Engineer: The target is a carrier domain-containing protein from Kitasatospora.

Target sequence: MTSPAGPAGPAPADSSSAGFDPDTLRAEIAELLGEDPEDIRDEDDLRDLGLDSMRVMHLVETWRARGARVEFADLADLGTAPTLLAWSAYLTRA

Starting binder: SRIDPREFFRVMDRFERRVEKLMEILGEEEVRKLLEKTLREALREEFPNASEEELERLVEQYKPYAAWFMDVKFRIRRRKLAKKLAQ

Folding the sequences together gives this model.
């Protein structure tokens, strides 16, 4: 018999996708920009939205504190436009 | 590799002001070529007693944020110009 997990377990400590999906990132970035999350599309270039250097520094430190293996140099140079999808894929990479 | 937020603000404020003055007289390509030199100048001003080795570490640490600033700044400028011309 497989039981469902009991009460919610401790937050994962690994680099799993929990907390780094595009919808979570959209909400965080929308909050920092003071924008409606519905106005940030998955494939929008985040540089076009005015996401400044202080905000990106804050995001990186927040994500590291949440367990991400992240270097901003990599986020800024993924070989594709810096979008929610591209950043989510990077943050959830194995 | 963590950056103190007050240090980050002061360094980037110095860098951004220097970039904005360069943008008054130079084109985007030329300003981008001066990124590292301009960043080094801002860092030396904030850390006048840093050794050359410490300064180069700081340049490498800040460089991605400096490049991001330039990308955002020039994109916003181009978008504003395009909107003005479409009116």
């Amino acid at each position: 018999m497989t039981s469902p997990a009991g009460p919610a377990g401790p937050a994962p400590a690994d680099s799993s996708s929990a907390g780094f999906d595009p919808d979570t990132l959209r909400a965080e970035i929308a909050e920092l920009l003071g924008e409606d999350p519905e106005d940030i599309r998955d494939e929008d270039d985040l540089r076009d939205l005015g996401l400044d250097s202080m905000r990106v520094m804050h995001l990186v430190e927040t994500w590291r504190a949440r367990g991400a293996r992240v270097e901003f140099a990599d986020l800024a140079d993924l070989g594709t436009a810096p979008t929610l999808l591209a950043w989510s894929a990077y943050l959830t990479r194995a | 590799s963590r950056i103190d937020p007050r240090e980050f603000f002061r360094v980037m404020d110095r860098f951004e002001r220097r970039v904005e003055k360069l943008m008054e007289i130079l084109g985007e390509e030329e300003v981008r070529k001066l990124l590292e030199k301009t960043l080094r100048e801002a860092l030396r001003e904030e850390f006048p007693n840093a050794s050359e080795e410490e300064l180069e570490r700081l340049v490498e640490q800040y460089k991605p944020y400096a490049a991001w600033f330039m990308d955002v700044k020039f994109r916003i400028r181009r978008r504003k110009l395009a909107k003005k011309l479409a009116q």

Analyst: All structures and outcomes here are computed, and no experiment supports the verdicts on binding.

Engineer: What does I3V/F9L/D71E/R75E do to the starting binder?

Analyst: It brings a large predicted loss, with no reliable pose. In helix 3, the binder's R75 originally forms salt bridges with target D45 and D48, and its D71 pairs with target R47. Glutamate at 75 plausibly repels those aspartates, though the other mutations may contribute.

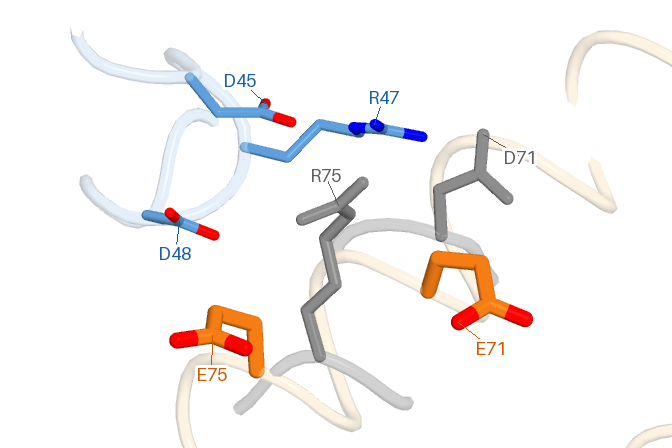
R75E and D71E near target D45, R47 and D48, with old side chains gray, new ones orange and target residues blue. The close-ups each come from a single predicted structure, whose polar contacts are dashed; the text goes by what most predictions agree on, which may be fewer bonds.

Engineer: And E16M/R75I?

Analyst: The calculation strongly disfavors it, again without a dependable pose. The binder's E16, in helix 1, only grazes target S53, so the likelier cause is isoleucine's inability to replace arginine's salt bridges.

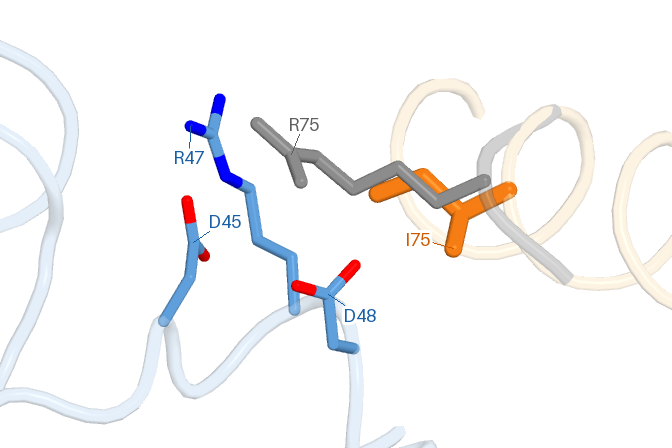
R75I laid onto the earlier pose, beside target D45, R47 and D48.

Engineer: How does F9R/E16Q/P64L/V72E fare?

Analyst: It is predicted to bind far worse, and its placement is uncertain. In the start, binder P64 rests on target F72 and A73, and binder V72 on target R47 and G50. Burying a glutamate at 72 could be costly, but the mutations cannot be separated.

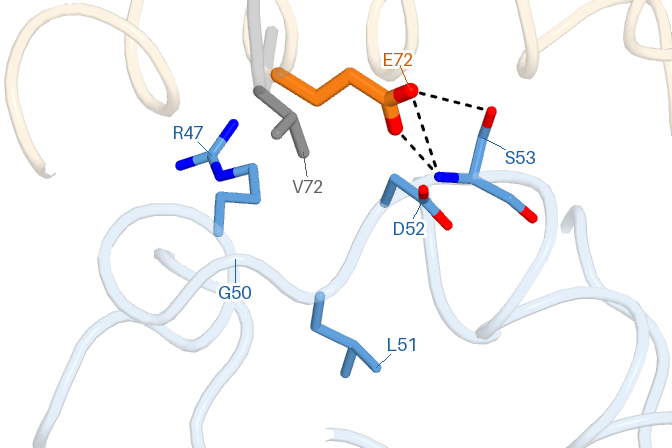
V72E with target R47, G50, L51, D52 and S53.

Engineer: What about S1Q/R2Y/F69L/R75F?

Analyst: That is a poorer predicted binder. Phenylalanine at 75 lies against target D45, R47 and D48 but cannot pair with their charges. In the binder's N-terminal loop, R2Y also removes a salt bridge to target E61. Positions 1 and 69 remain marginal.

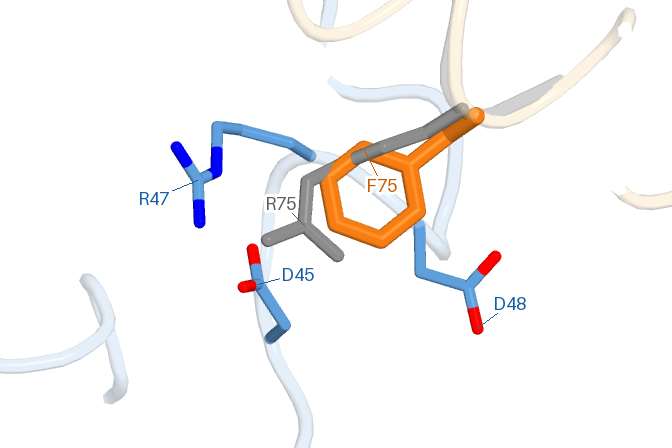
R75F beside target D45, R47 and D48.

Engineer: What happens with I3L/F8Q?

Analyst: The result is a predicted loss. The binder's F8 ring covers target S53, M54 and M57, whereas glutamine keeps only M57. A polar amide probably suits this methionine-rich surface poorly. Position 3 also gives up a faint contact with target E61.

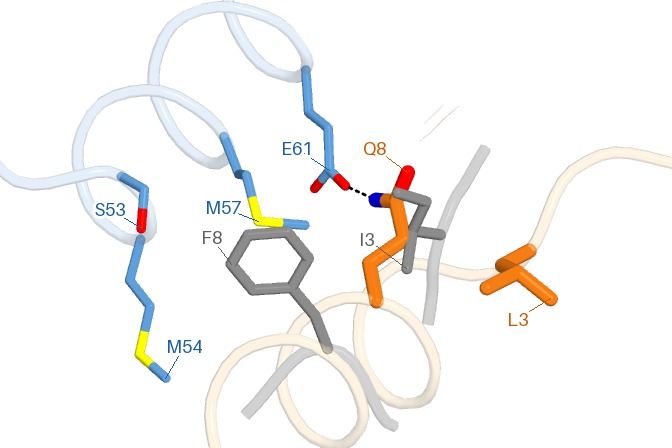
F8Q and I3L with target S53, M54, M57 and E61.

Engineer: And R2E/D71Q/V72I/R79Y?

Analyst: It is predicted to be highly damaging. Binder positions 2 and 79 lose their salt bridges to target E61 and D48, respectively. Q71 offers target R47 a hydrogen bond in place of a charge pair, and I72 no longer touches target G50. The combined loss of charge pairing may explain it.

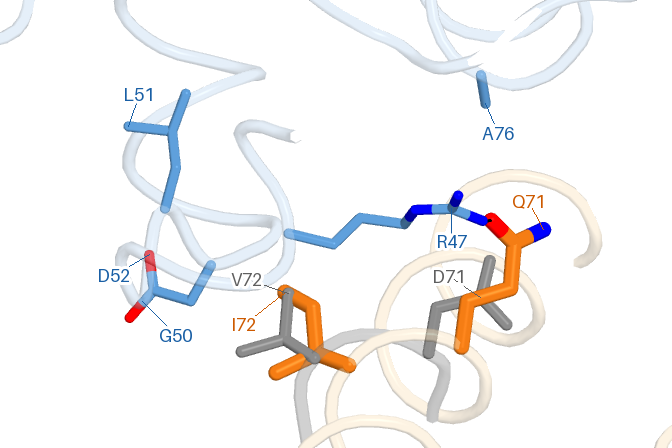
V72I and D71Q with target R47, G50, L51, D52 and A76.

Engineer: Where does S1N/E16N/R75E/I76R land?

Analyst: Far below the start in predicted binding. The binder's E75 touches target D48 but forms no salt bridge. Its new R76 reaches target G50, which isoleucine does not, yet sits near the positive target R55. Both mutations appear to put like charges together.

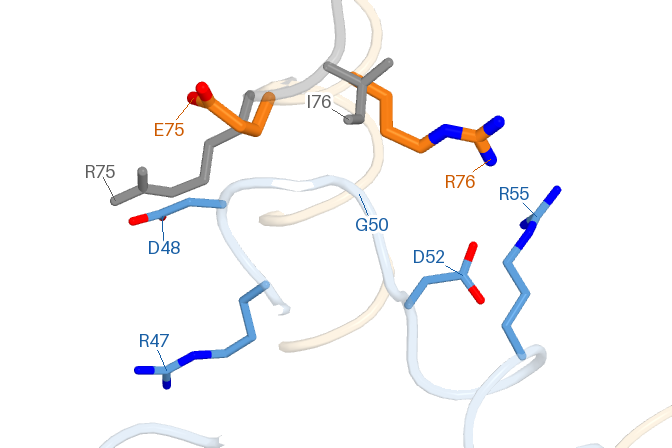
R75E and I76R, with the old binder laid onto the new pose, near target R47, D48, G50, D52 and R55.

Engineer: What of S1E/R2Q/F9Y/D71S?

Analyst: The calculation disfavors it. Serine at 71 hydrogen-bonds to target R47 but lacks aspartate's charge and packing, and R2Q drops the salt bridge to target E61. Binder positions 1 and 9 make no lasting contact here.

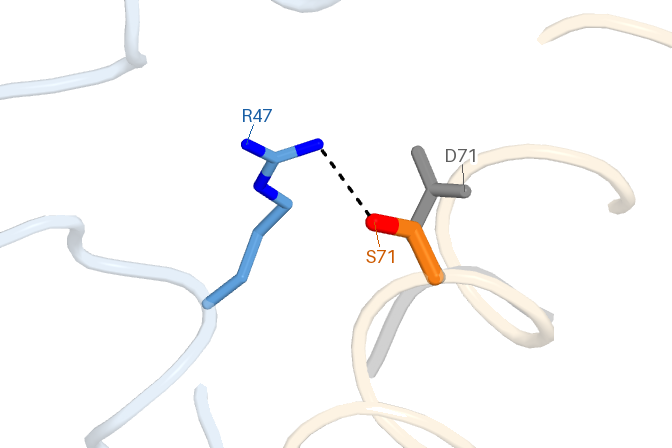
D71S beside target R47.

Engineer: How about S1T/R75K?

Analyst: It is predicted to bind worse. Lysine keeps the salt bridge to target D48 but loses D45, perhaps because its tip spans less than arginine's broad guanidinium group. Binder P64 also leaves target F72 and A73, and position 1 loses a faint contact with target R64.

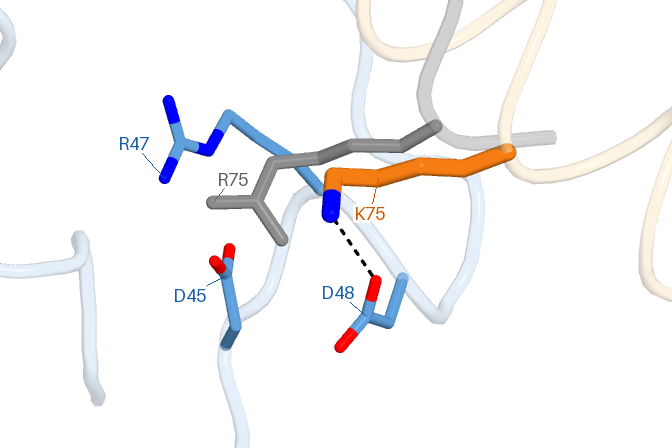
R75K with target D45, R47 and D48.

Engineer: And F8M/R75Q?

Analyst: A large predicted loss follows. Methionine at 8 touches the same target residues as phenylalanine, while glutamine at 75 makes neutral hydrogen bonds to target D45 and D48. That suggests charge matters at 75, although F8M may share the cost.

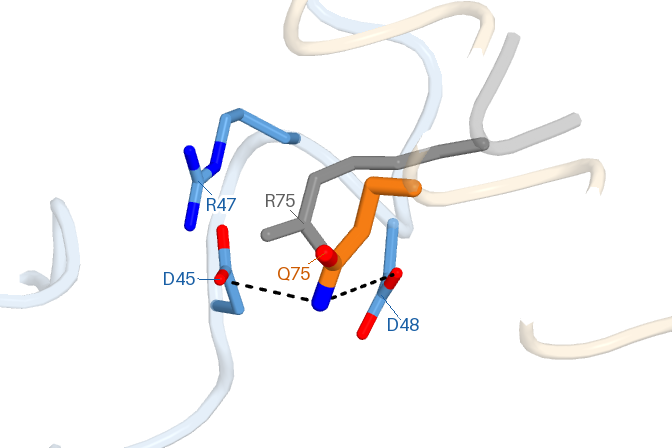
R75Q with target D45, R47 and D48.

Engineer: What does F9Y/F69D give?

Analyst: A predicted gain, making it the current lead. The binder's F69 only brushes target S53, whereas D69 sits against target D52 and S53 and hydrogen-bonds to S53, including its backbone. A short carboxylate is well suited to accepting such bonds. Binder Y9 now packs against target M54, so either mutation may help, even though binder R79 loses its salt bridge to target D48.

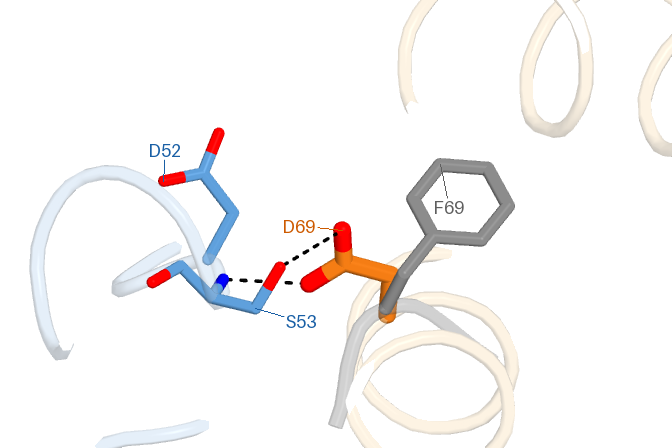
F69D beside target D52 and S53.

Engineer: What does D69K/R75M do to that lead?

Analyst: It makes a much poorer predicted binder. Lysine at 69 retains a backbone hydrogen bond with target S53 but not aspartate's side-chain bonding. Methionine at 75 still lies against target R47 and D48, without salt bridges. Contact alone seems insufficient at these polar sites.

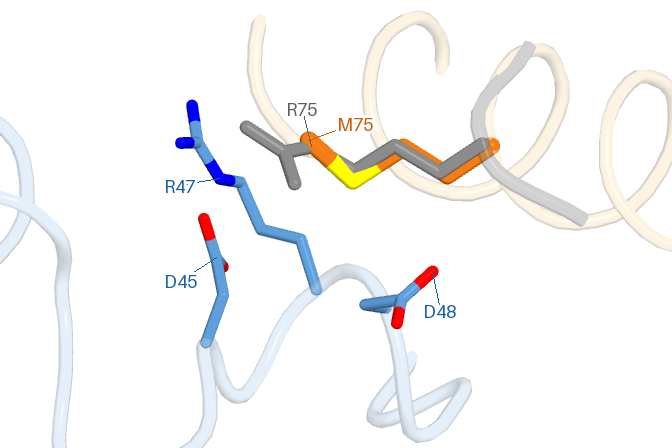
R75M with target D45, R47 and D48.

Engineer: And D13E/E16N/Y65W/F74S?

Analyst: It is predicted to be advantageous and becomes the current lead. The binder's Y65 touches target S53, M57 and F72. The larger W65 gives up M57 but adds target V56, L75 and A76, plausibly filling that hydrophobic patch better. Binder I3 and P5 now meet target M57, and the longer E13 reaches target M54. N16 hardly touches the target and S74 has no stable contact. No mutation can take sole credit.

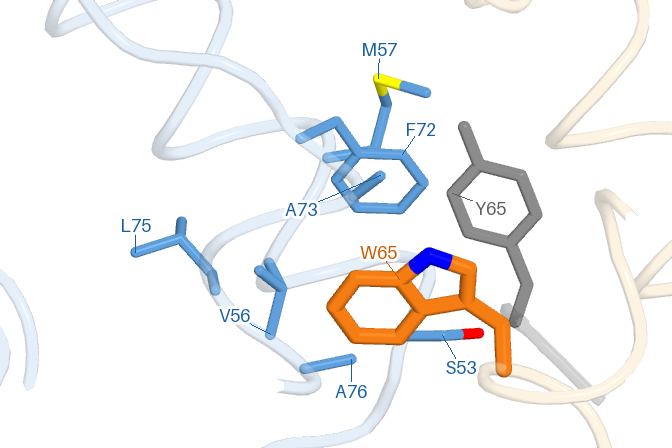
Y65W among target S53, V56, M57, F72, A73, L75 and A76.

Engineer: How does P5V/D69W compare?

Analyst: It is disfavored by the calculation relative to the current lead. Valine at 5 keeps proline's contacts with target M57 and E61. Tryptophan at 69 holds target S53 only through a backbone hydrogen bond, and binder I3 loses target M57 and F72. Losing aspartate's side-chain bonding is a plausible cause.

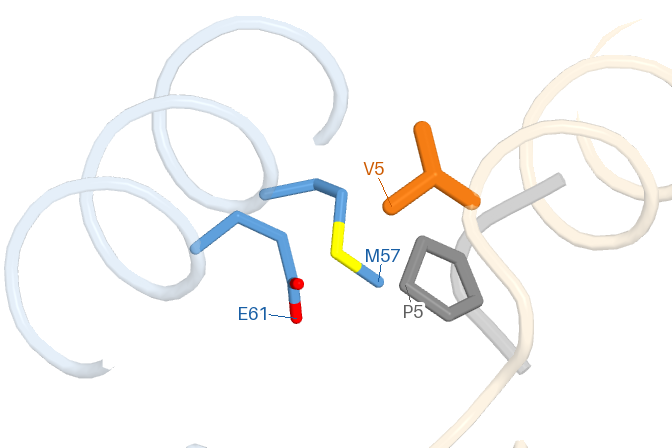
P5V beside target M57 and E61.

Engineer: What about W65S/R75S?

Analyst: Predicted binding is worse. Serine at 65 keeps only target F72 from the patch that tryptophan covers. At 75, serine hydrogen-bonds to target D48 but supplies no charge. Both side chains are probably too short for their sites.

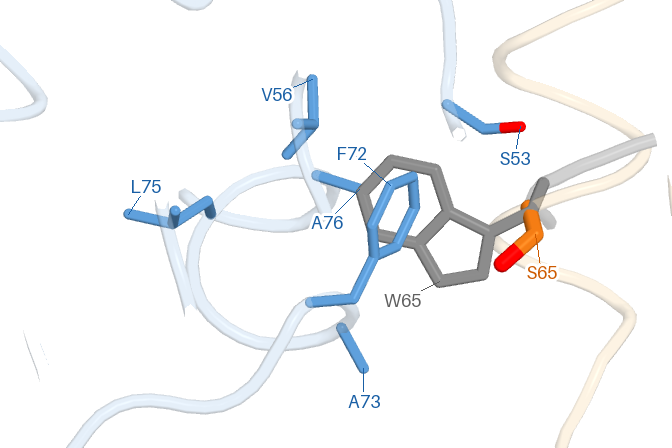
W65S with target S53, V56, F72, A73, L75 and A76.

Engineer: And F8K/W68F?

Analyst: That pair is predicted to be severely damaging. Lysine at 8 retains target M57 but loses S53, M54 and F72. Phenylalanine at 68 no longer reaches target S53, P82 or W87, and lacks the indole NH with which tryptophan can bond to the backbone of target L51. Either change could weaken the hydrophobic center.

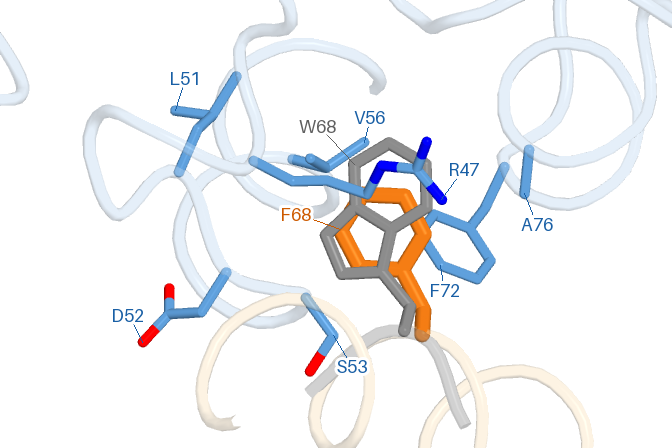
W68F with target R47, L51, D52, S53, V56, F72 and A76.

Engineer: How does F8M/D69L/R75A/R79E fare?

Analyst: It is predicted to bind much worse. Binder M8 loses target M54 and F72, L69 loses the hydrogen bonds to target S53, and A75 cannot form salt bridges. Binder E79 gives up arginine's bond to the backbone of target D48. A new salt bridge from binder R78 to that aspartate apparently cannot compensate.

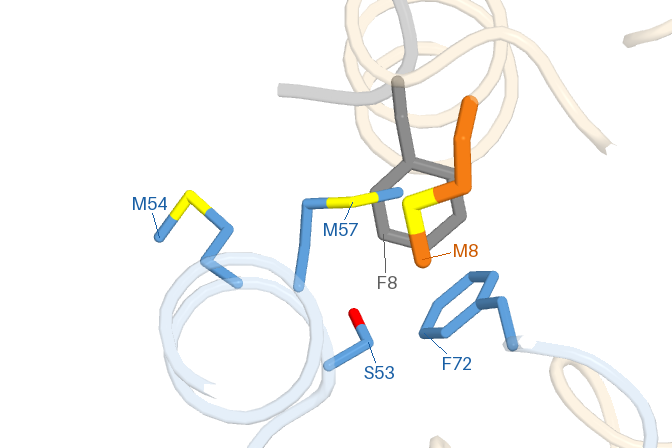
F8M with target S53, M54, M57 and F72.

Engineer: Which design is best overall?

Analyst: The one carrying F9Y/D13E/E16N/Y65W/F69D/F74S. It is predicted to bind far better than the start, with a confidently modelled interface.

Its sequence: SRIDPREFYRVMERFNRRVEKLMEILGEEEVRKLLEKTLREALREEFPNASEEELERLVEQYKPWAAWDMDVKSRIRRRKLAKKLAQ

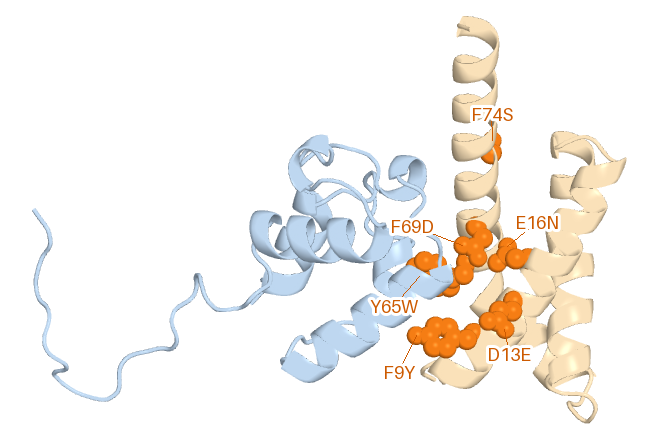
The final complex, with the target pale blue, the binder pale orange and side chains that differ from the start as orange spheres.

Engineer: What does this target want from a binder?

Analyst: The predictions favor an aromatic center with well-matched polar groups beside it, though every design changes several positions, so individual roles are inferred. Binder F8 covers target M54, M57 and F72, with Y9 alongside, hydrogen-bonding to target E61. Binder W65 covers target V56, F72, L75 and A76, while W68 reaches target P82, W87 and the L51 backbone.

On the polar side, they favor aspartate at binder 69 for target S53, aspartate at 71 for target R47, and arginine at 75 for target D45 and D48, supported by V72 and R79. Every design replacing R75 is disfavored, even with lysine. The calculations also argue against polar residues at binder 8, smaller side chains at 65 or 68, and like charges facing each other across the interface.